Changing a nanobody against an Alteromonas DNA-binding domain

The starting design is a nanobody modelled against a mostly helical patch of its target, the methylated-DNA-[protein]-cysteine S-methyltransferase DNA binding domain-containing protein from Alteromonas. All structures and binding outcomes here are computed estimates, and none has been measured.

Target sequence: MNWEDTLIKIQNDVPPGKVTTYKEIALWAFGNPMGTQAVTAMLKAAVSAEPTNALLTNRVIPESGKLADPNGQVSQLLDEGVPMHNGVVDMKRASIVRF

Starting nanobody: DVQLQESGGGSVQAGGSLTLSCTASGLVTRIGPMGWYRQAPGKERELIATIFSGGITLYKDSVQGRFIITRDNTGDNTKSTVTLQMNRLKPEDTAVYYCNTNARGSPRPTWGQGTRVTVSS

This is the structural model for those sequences.
Amino acid sequence: MNWEDTLIKIQNDVPPGKVTTYKEIALWAFGNPMGTQAVTAMLKAAVSAEPTNALLTNRVIPESGKLADPNGQVSQLLDEGVPMHNGVVDMKRASIVRF
Amino acid sequence: DVQLQESGGGSVQAGGSLTLSCTASGLVTRIGPMGWYRQAPGKERELIATIFSGGITLYKDSVQGRFIITRDNTGDNTKSTVTLQMNRLKPEDTAVYYCNTNARGSPRPTWGQGTRVTVSS
């Protein structure tokens, strides 16, 4: 599983206004929810290879909803209508995609 | 929903400049992210630049430093105009350029009809 396959999955299943989590990506990509560090590394590689890939990777968030905001993530998710308070996604109200 | 109006485009020689403009309007709906995609003949449509309502930008690496996206929001963000200034154009920039946006909270994007840019060597 490479980052290109993961970006295609996000493009198809996680449209603007929705988010998914590193845990959900780990489950889908590796069959193991404990693989979130590998997902993080894979998504960072995607953005390093092409900065506009951040448009897709910004929709992947931690289970806590706390955003590191490295590539305009807060601005993007606010624009897309993701419910947030003070840069933290409201995980009770957000539309979270499971694969 | 959101309505888009594109303008600009045309033909230039390599090294030249062009400006594209796109205005997105919602009646009571705030305009979310806005961006430009392009599609060269025989190639897939690709994102080249996006700008969020707060002014933060993302650029495709191949256009970074040559293209400048700017955004002007009016009417409490129910109308937004983005401008793409394309400098030092190369023949490989030849494509149809599409404006894209979403209303805030909408999963359905709105696409412009496309604006042709031709760069001759």
């Amino acid at each position: 599983m490479n980052w290109e396959d993961t970006l295609i999955k996000i493009q198809n299943d996680v449209p603007p206004g929705k988010v998914t989590t590193y845990k959900e990506i780990a489950l889908w990509a590796f069959g193991n929810p404990m693989g979130t560090q590998a997902v993080t590394a894979m998504l960072k590689a995607a953005v390093s290879a092409e900065p506009t890939n951040a448009l897709l990777t910004n929709r992947v968030i931690p289970e806590s909803g706390k955003l590191a905001d490295p590539n305009g993530q807060v601005s993007q998710l606010l624009d897309e209508g993701v419910p947030m308070h003070n840069g933290v996604v409201d995980m009770k109200r957000a539309s979270i995609v499971r694969f | 929903d959101v309505q888009l109006q594109e303008s600009g485009g045309g033909s230039v020689q390599a090294g030249g400049s062009l400006t594209l403009s796109c205005t997105a309007s919602g009646l009571v709906t705030r305009i979310g992210p806005m961006g430009w995609y392009r599609q060269a003949p025989g190639k897939e449509r690709e994102l080249i630049a996006t700008i969020f309502s707060g002014g933060i930008t993302l650029y495709k690496d191949s256009v970074q430093g040559r293209f400048i996206i700017t955004r002007d929001n009016t009417g409490d963000n129910t109308k937004s105009t983005v401008t793409l200034q394309m400098n030092r154009l190369k023949p490989e920039d030849t494509a149809v350029y599409y404006c894209n946006t979403n209303a805030r909270g909408s999963p359905r994007p709105t696409w412009g009809q496309g604006t042709r840019v031709t760069v001759s060597s």

Numbering runs sequentially along each chain and follows no antibody scheme. The nanobody's CDR2 lies across the patch, with Phe52, Ile56 and Leu58 covering a surface that includes target Ala54, Leu55, Gly72 and Gln76. Its Ser53 hydrogen bonds to target Asp79, and Pro33 of CDR1 rests against the same aspartate. From the framework, Leu47 meets target Thr52 and Leu55, while Lys60 and Asp61 hold target Glu50. CDR3 reaches target Pro15, Leu78 and Glu80.

Each mutant is made from, and compared with, the best design so far. Changes are always in the nanobody.

Q: Up, down or flat: binding after Gly105 to Thr and Pro107 to Arg?

A: Predicted to go far down. In CDR3, Gly105 makes a backbone-to-backbone hydrogen bond with target Glu80, and Pro107 rests on target Pro15. The mutant has no reliable pose. Glycine and proline both shape loops, but this pair can't tell us which loss matters.

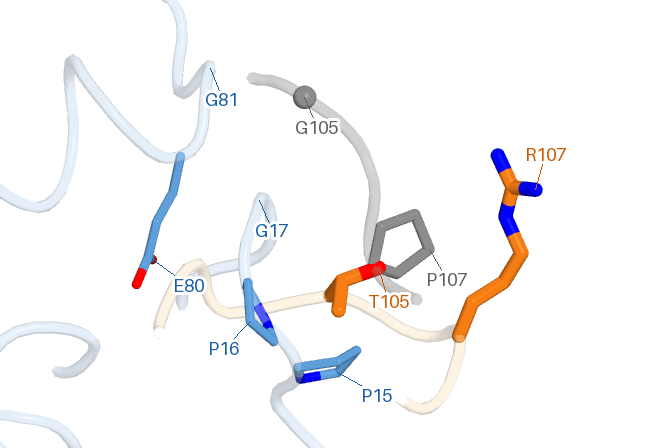
Gly105 to Thr and Pro107 to Arg on the earlier pose near target Pro15 and Glu80, with old side chains gray, new ones orange and target residues blue. Throughout, dashed lines are the polar contacts of just the one model drawn; the text goes by what most predictions agree on, which may be fewer bonds.

Q: What does Thr50 to Ser do to target engagement?

A: It probably strengthens it, and the change is kept. This CDR2 position only grazes target Leu55 with or without threonine's methyl group, so the contacts don't explain the gain.

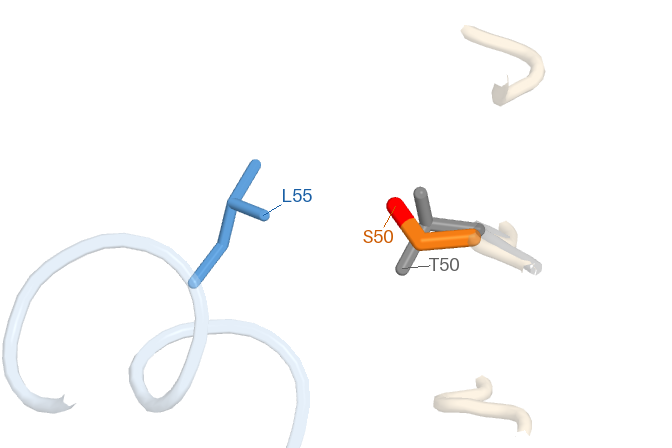
Thr50 to Ser beside target Leu55.

Q: Any binding benefit from Pro107 to Gly?

A: None. It's a large predicted liability. The ring that lay against target Pro15 is gone, and the model can't place the mutant confidently. Proline restrains the backbone while glycine frees it, so a looser CDR3 may be part of the cost.

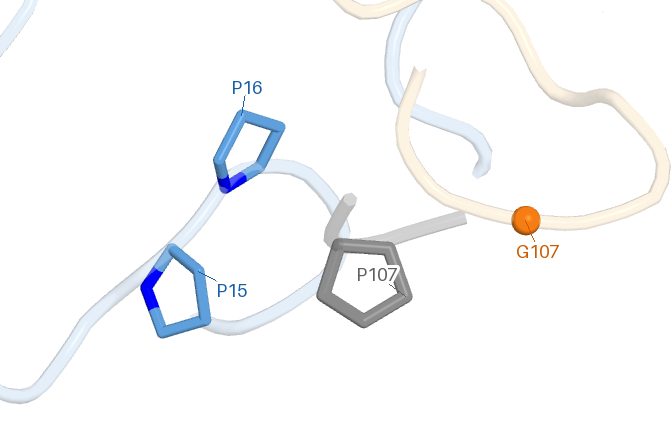
Pro107 to Gly on the earlier pose, near target Pro15 and Pro16.

Q: Does binding rise, fall or hold after Phe52 to Tyr?

A: It falls sharply in the prediction. Phe52 lies against target Leu55, Gly72, Ser75 and Gln76. Tyrosine keeps Leu55 and Gln76 and hydrogen bonds to target Arg59 and Glu80, but the nanobody now sits in a different pose. The added hydroxyl seems hard to accommodate in the original one.

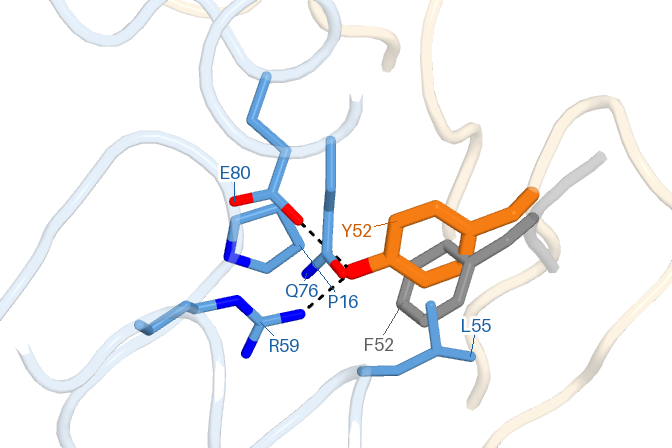
Phe52 to Tyr near target Leu55, Arg59, Gln76 and Glu80, with the old binder laid onto the new pose.

Q: How will Leu58 to Ile and Pro107 to Val affect engagement?

A: Expect much weaker engagement. Leu58 covers target Ala54 and Leu55, Pro107 touches target Pro15, and no trustworthy pose remains once both are replaced. The new side chains are still hydrophobic but branch right next to the backbone. Either could be responsible.

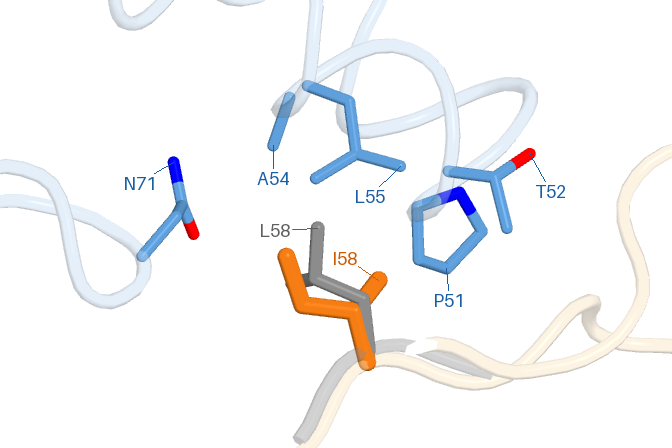
Leu58 to Ile near target Ala54, Leu55 and Asn71.

Q: Is anything gained from Gly105 to Ser?

A: No, binding is predicted to be far worse. The glycine's backbone bonds to that of target Glu80, and with serine the pose becomes uncertain. Even a small side chain may crowd this close approach or disfavor the turn the loop needs.

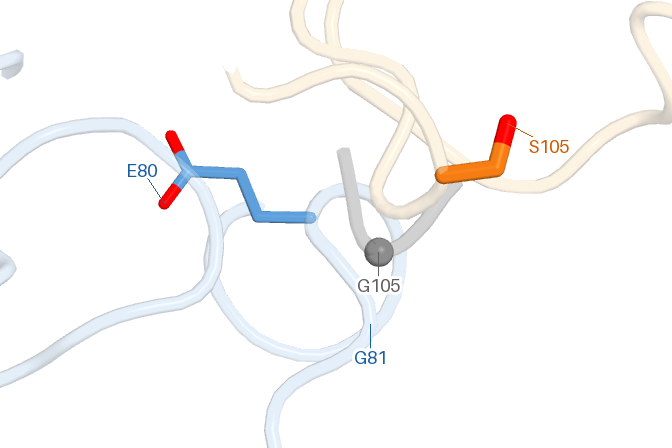
Gly105 to Ser on the earlier pose, beside target Glu80 and Gly81.

Q: Up, down or flat after Leu58 to Pro?

A: Far down, by the model's estimate. Leucine's contact with target Ala54 and Leu55 gives way to no dependable placement at all. Proline has less reach and lacks a backbone NH, so it may disturb both the packing and the nanobody's own strand.

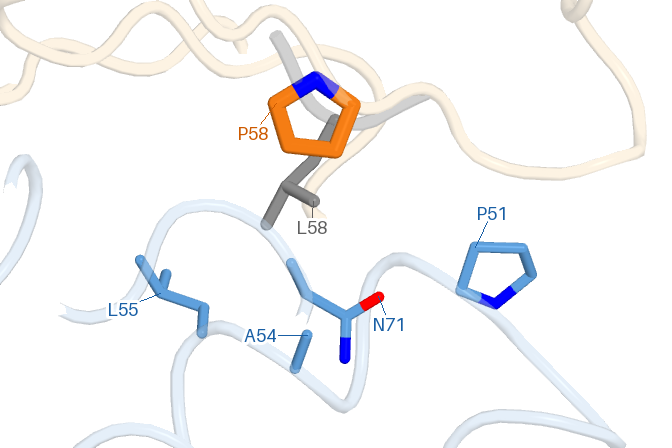
Leu58 to Pro on the earlier pose, near target Ala54, Leu55 and Asn71.

Q: Predict the effect of Ser53 to Thr and Ser106 to Ala on engagement.

A: Probably much weaker. Ser53 bonds through its backbone to target Ser75 and Asp79, and through its hydroxyl to Asp79. Ser106, in CDR3, only brushes target Pro16. The mutant can't be placed with confidence. Crowding at the well-connected position 53 is a plausible cause, though neither change is tested alone.

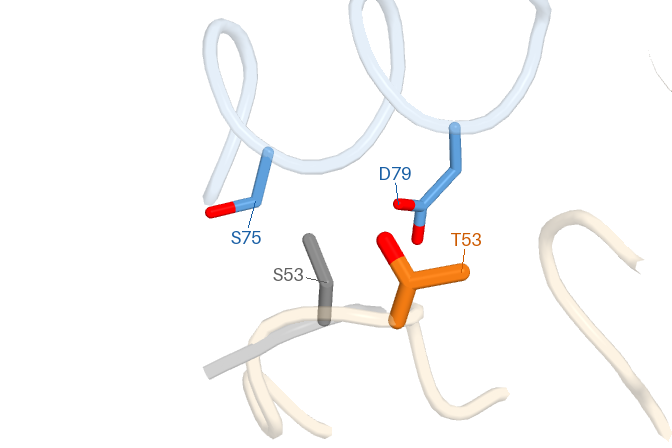
Ser53 to Thr on the earlier pose, beside target Ser75 and Asp79.

Q: Any benefit to binding from Pro33 to Thr?

A: Yes, a predicted benefit, and the change is carried forward. Proline simply leans on target Asp79 and Glu80. Threonine brings a backbone NH and a hydroxyl, good partners for a carboxylate, and hydrogen bonds to Asp79 through both backbone and side chain.

Elsewhere, Leu58 picks up target Asn71, Asp61 loses target Pro51, Gly105 loses its bond to target Glu80, and Pro107 leaves target Pro15. The tighter hold on Asp79 appears to outweigh those losses.

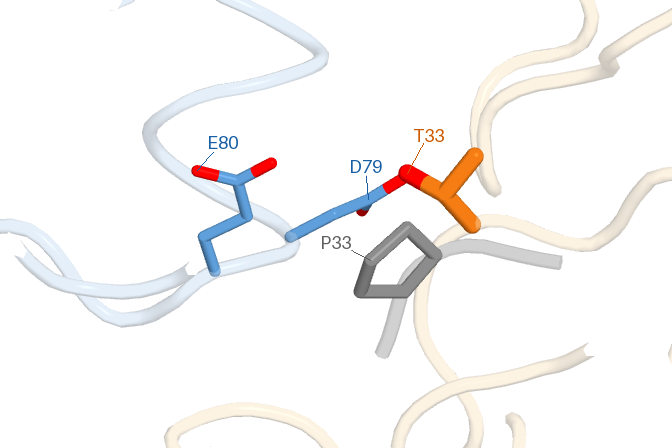
Pro33 to Thr beside target Asp79 and Glu80.

Q: Which way does binding go after Phe52 to Ile and Gly105 to Lys?

A: Steeply down, in the model. Isoleucine replaces the flat ring spanning target Leu55, Gly72, Ser75 and Gln76. Lysine replaces a glycine that now just skims target Asp79, Glu80 and Gly81. A positive charge might seem to suit those acids, but no convincing pose emerges, and the two effects can't be separated.

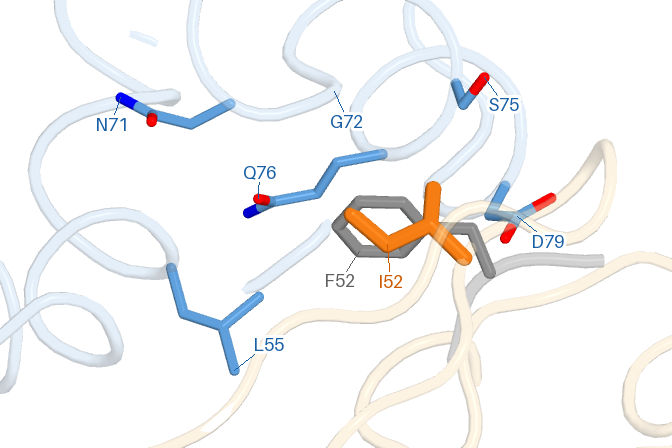
Phe52 to Ile on the earlier pose, near target Leu55, Gly72, Ser75 and Gln76.

Q: With Thr33 in place, what does Phe52 to Tyr do to engagement?

A: It probably weakens it greatly. This time tyrosine keeps phenylalanine's packing partners and adds hydrogen bonds to target Gln76 and the backbone of target Asn71, while Leu58 loses its contact with Asn71. The contacts alone don't explain so large a drop. Perhaps the new bonds fail to repay the cost of taking a hydroxyl out of water.

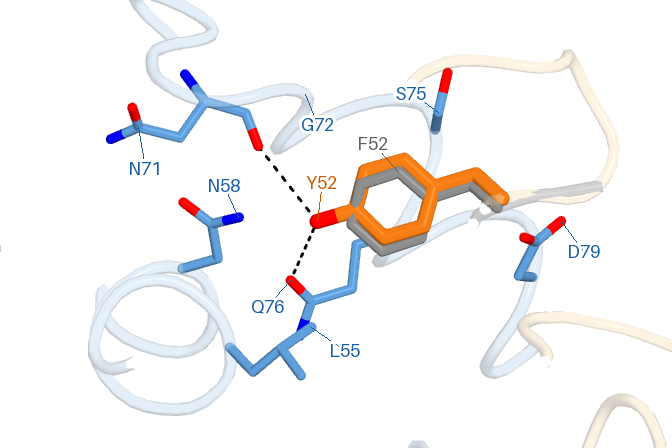
Phe52 to Tyr among target Leu55, Asn71, Gly72, Ser75 and Gln76.

Q: Does binding benefit from Ser53 to Gly and Gly105 to Ser?

A: No, the pair is a major predicted liability. Glycine removes a hydroxyl that bonds to target Asp79, serine adds bulk near target Glu80 and Gly81, and the model finds no secure pose. Gly105 to Ser was costly by itself earlier, so we can't pin this on position 53.

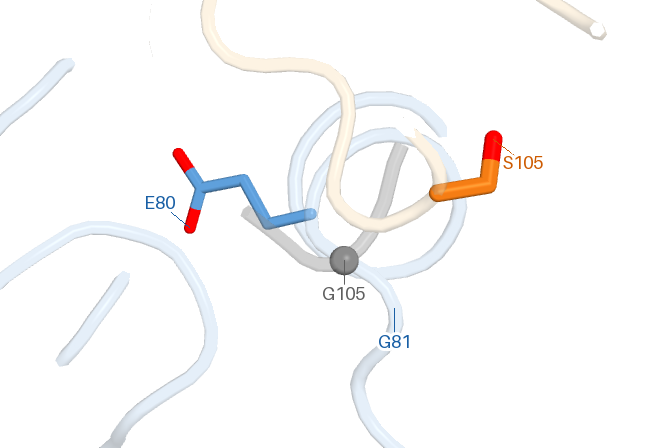
Gly105 to Ser on the earlier pose, next to target Glu80 and Gly81.

Q: Up, down or flat: binding after Thr33 to Arg?

A: Down, as predicted by the model. Arginine keeps the backbone bond to target Asp79 but loses the side-chain bond, lying against target Leu55 instead. Opposite charges don't guarantee a salt bridge, and the short hydroxyl seems better placed for this aspartate.

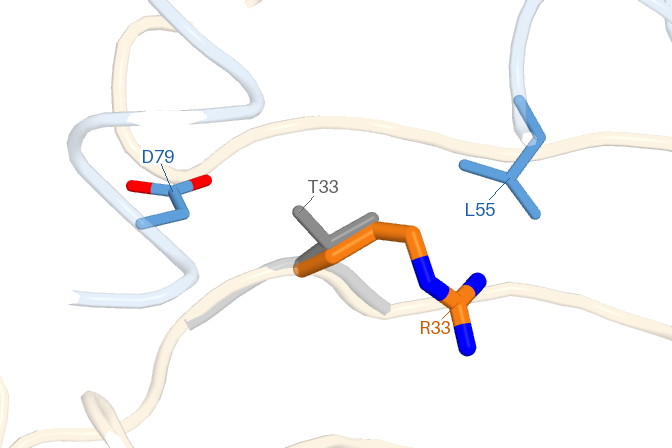
Thr33 to Arg near target Leu55 and Asp79.

Q: What should Ser50 to Thr and Gly54 to Ser do to engagement?

A: Probably strengthen it, and both changes stay. The restored Thr50 sits against target Leu55, which serine only grazed. Also in CDR2, Ser54 hydrogen bonds to target Ser75, where glycine had no lasting contact. That bond is an appealing explanation, since serine was preferred at position 50 earlier, but no mutant isolates it.

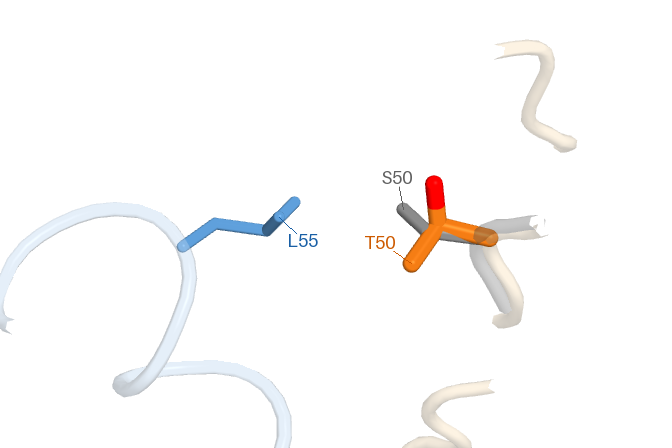
Ser50 to Thr next to target Leu55.

Q: Any binding benefit from Asn102 to Ile and Ser106 to Arg?

A: Yes, a computed gain, and both CDR3 changes are kept. Asn102 hardly reaches target Asp79, whereas isoleucine settles against target Pro16, a natural nonpolar partner. Position 106 has no consistent contact before or after, and Thr50 and Leu58 both lose their packing against target Leu55. Ile102 makes the visible new contact, but the credit belongs to the pair.

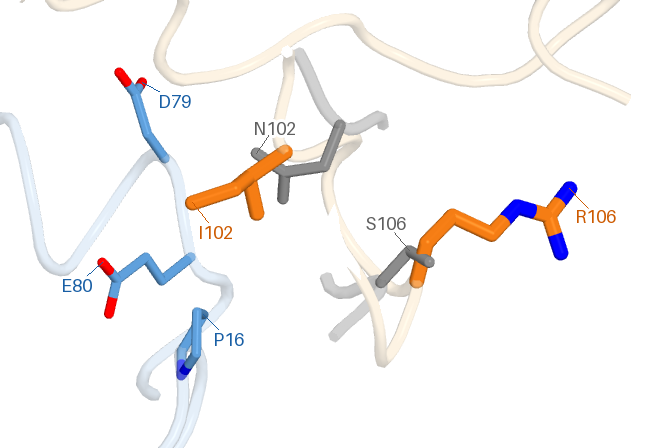
Asn102 to Ile and Ser106 to Arg, with target Pro16, Asp79 and Glu80.

Q: Does binding go up, down or stay flat after Arg104 to Leu?

A: About flat in the prediction, so Arg104 stays. Either side chain at this CDR3 position only lightly touches target Leu78, Asp79 and Gly81, which suggests the charge contributes little here.

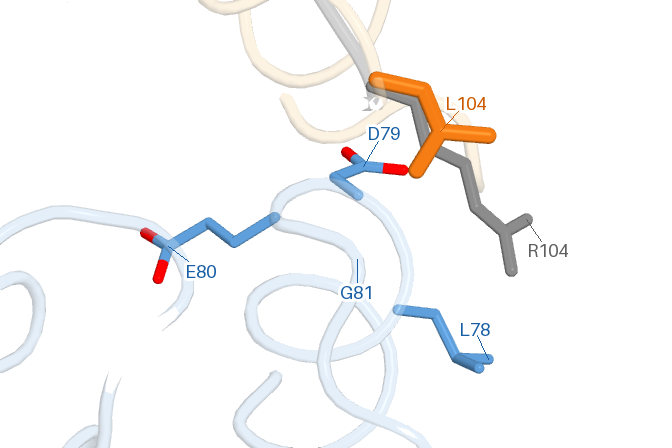
Arg104 to Leu near target Leu78, Asp79 and Gly81.

The best design overall differs from the start by Pro33 to Thr, Gly54 to Ser, Asn102 to Ile and Ser106 to Arg. It is predicted to bind far better, with a confidently modelled interface.

Final nanobody: DVQLQESGGGSVQAGGSLTLSCTASGLVTRIGTMGWYRQAPGKERELIATIFSSGITLYKDSVQGRFIITRDNTGDNTKSTVTLQMNRLKPEDTAVYYCNTIARGRPRPTWGQGTRVTVSS

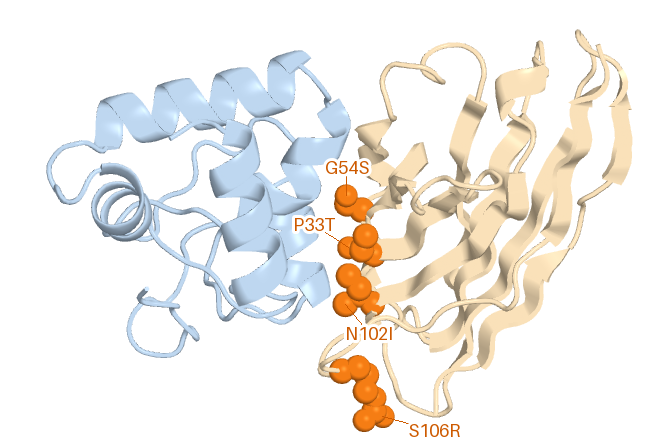
The final complex, with the target pale blue, the nanobody pale orange and side chains that differ from the start as orange spheres.

So what does this target want? The predictions favor short hydrogen-bond donors around its Asp79 and Ser75, supplied by the nanobody's Thr33, Ser53 and Ser54. They favor phenylalanine at nanobody position 52, over target Leu55, Gly72, Ser75 and Gln76, with hydrophobic Leu47, Ile56 and Leu58 around it. Ile102 offers a nonpolar partner to target Pro16, though it is only tested together with Arg106. Lys60 and Asp61 still hold target Glu50 but are never varied.

The predictions disfavor tyrosine at nanobody position 52, arginine at 33 and proline at 58. They also favor keeping Gly105 and Pro107, perhaps for loop shape, since every mutant that replaces either fares far worse. Nor do they reward a hydrogen bond for its own sake: Tyr52 makes new ones and is still predicted to bind much less well.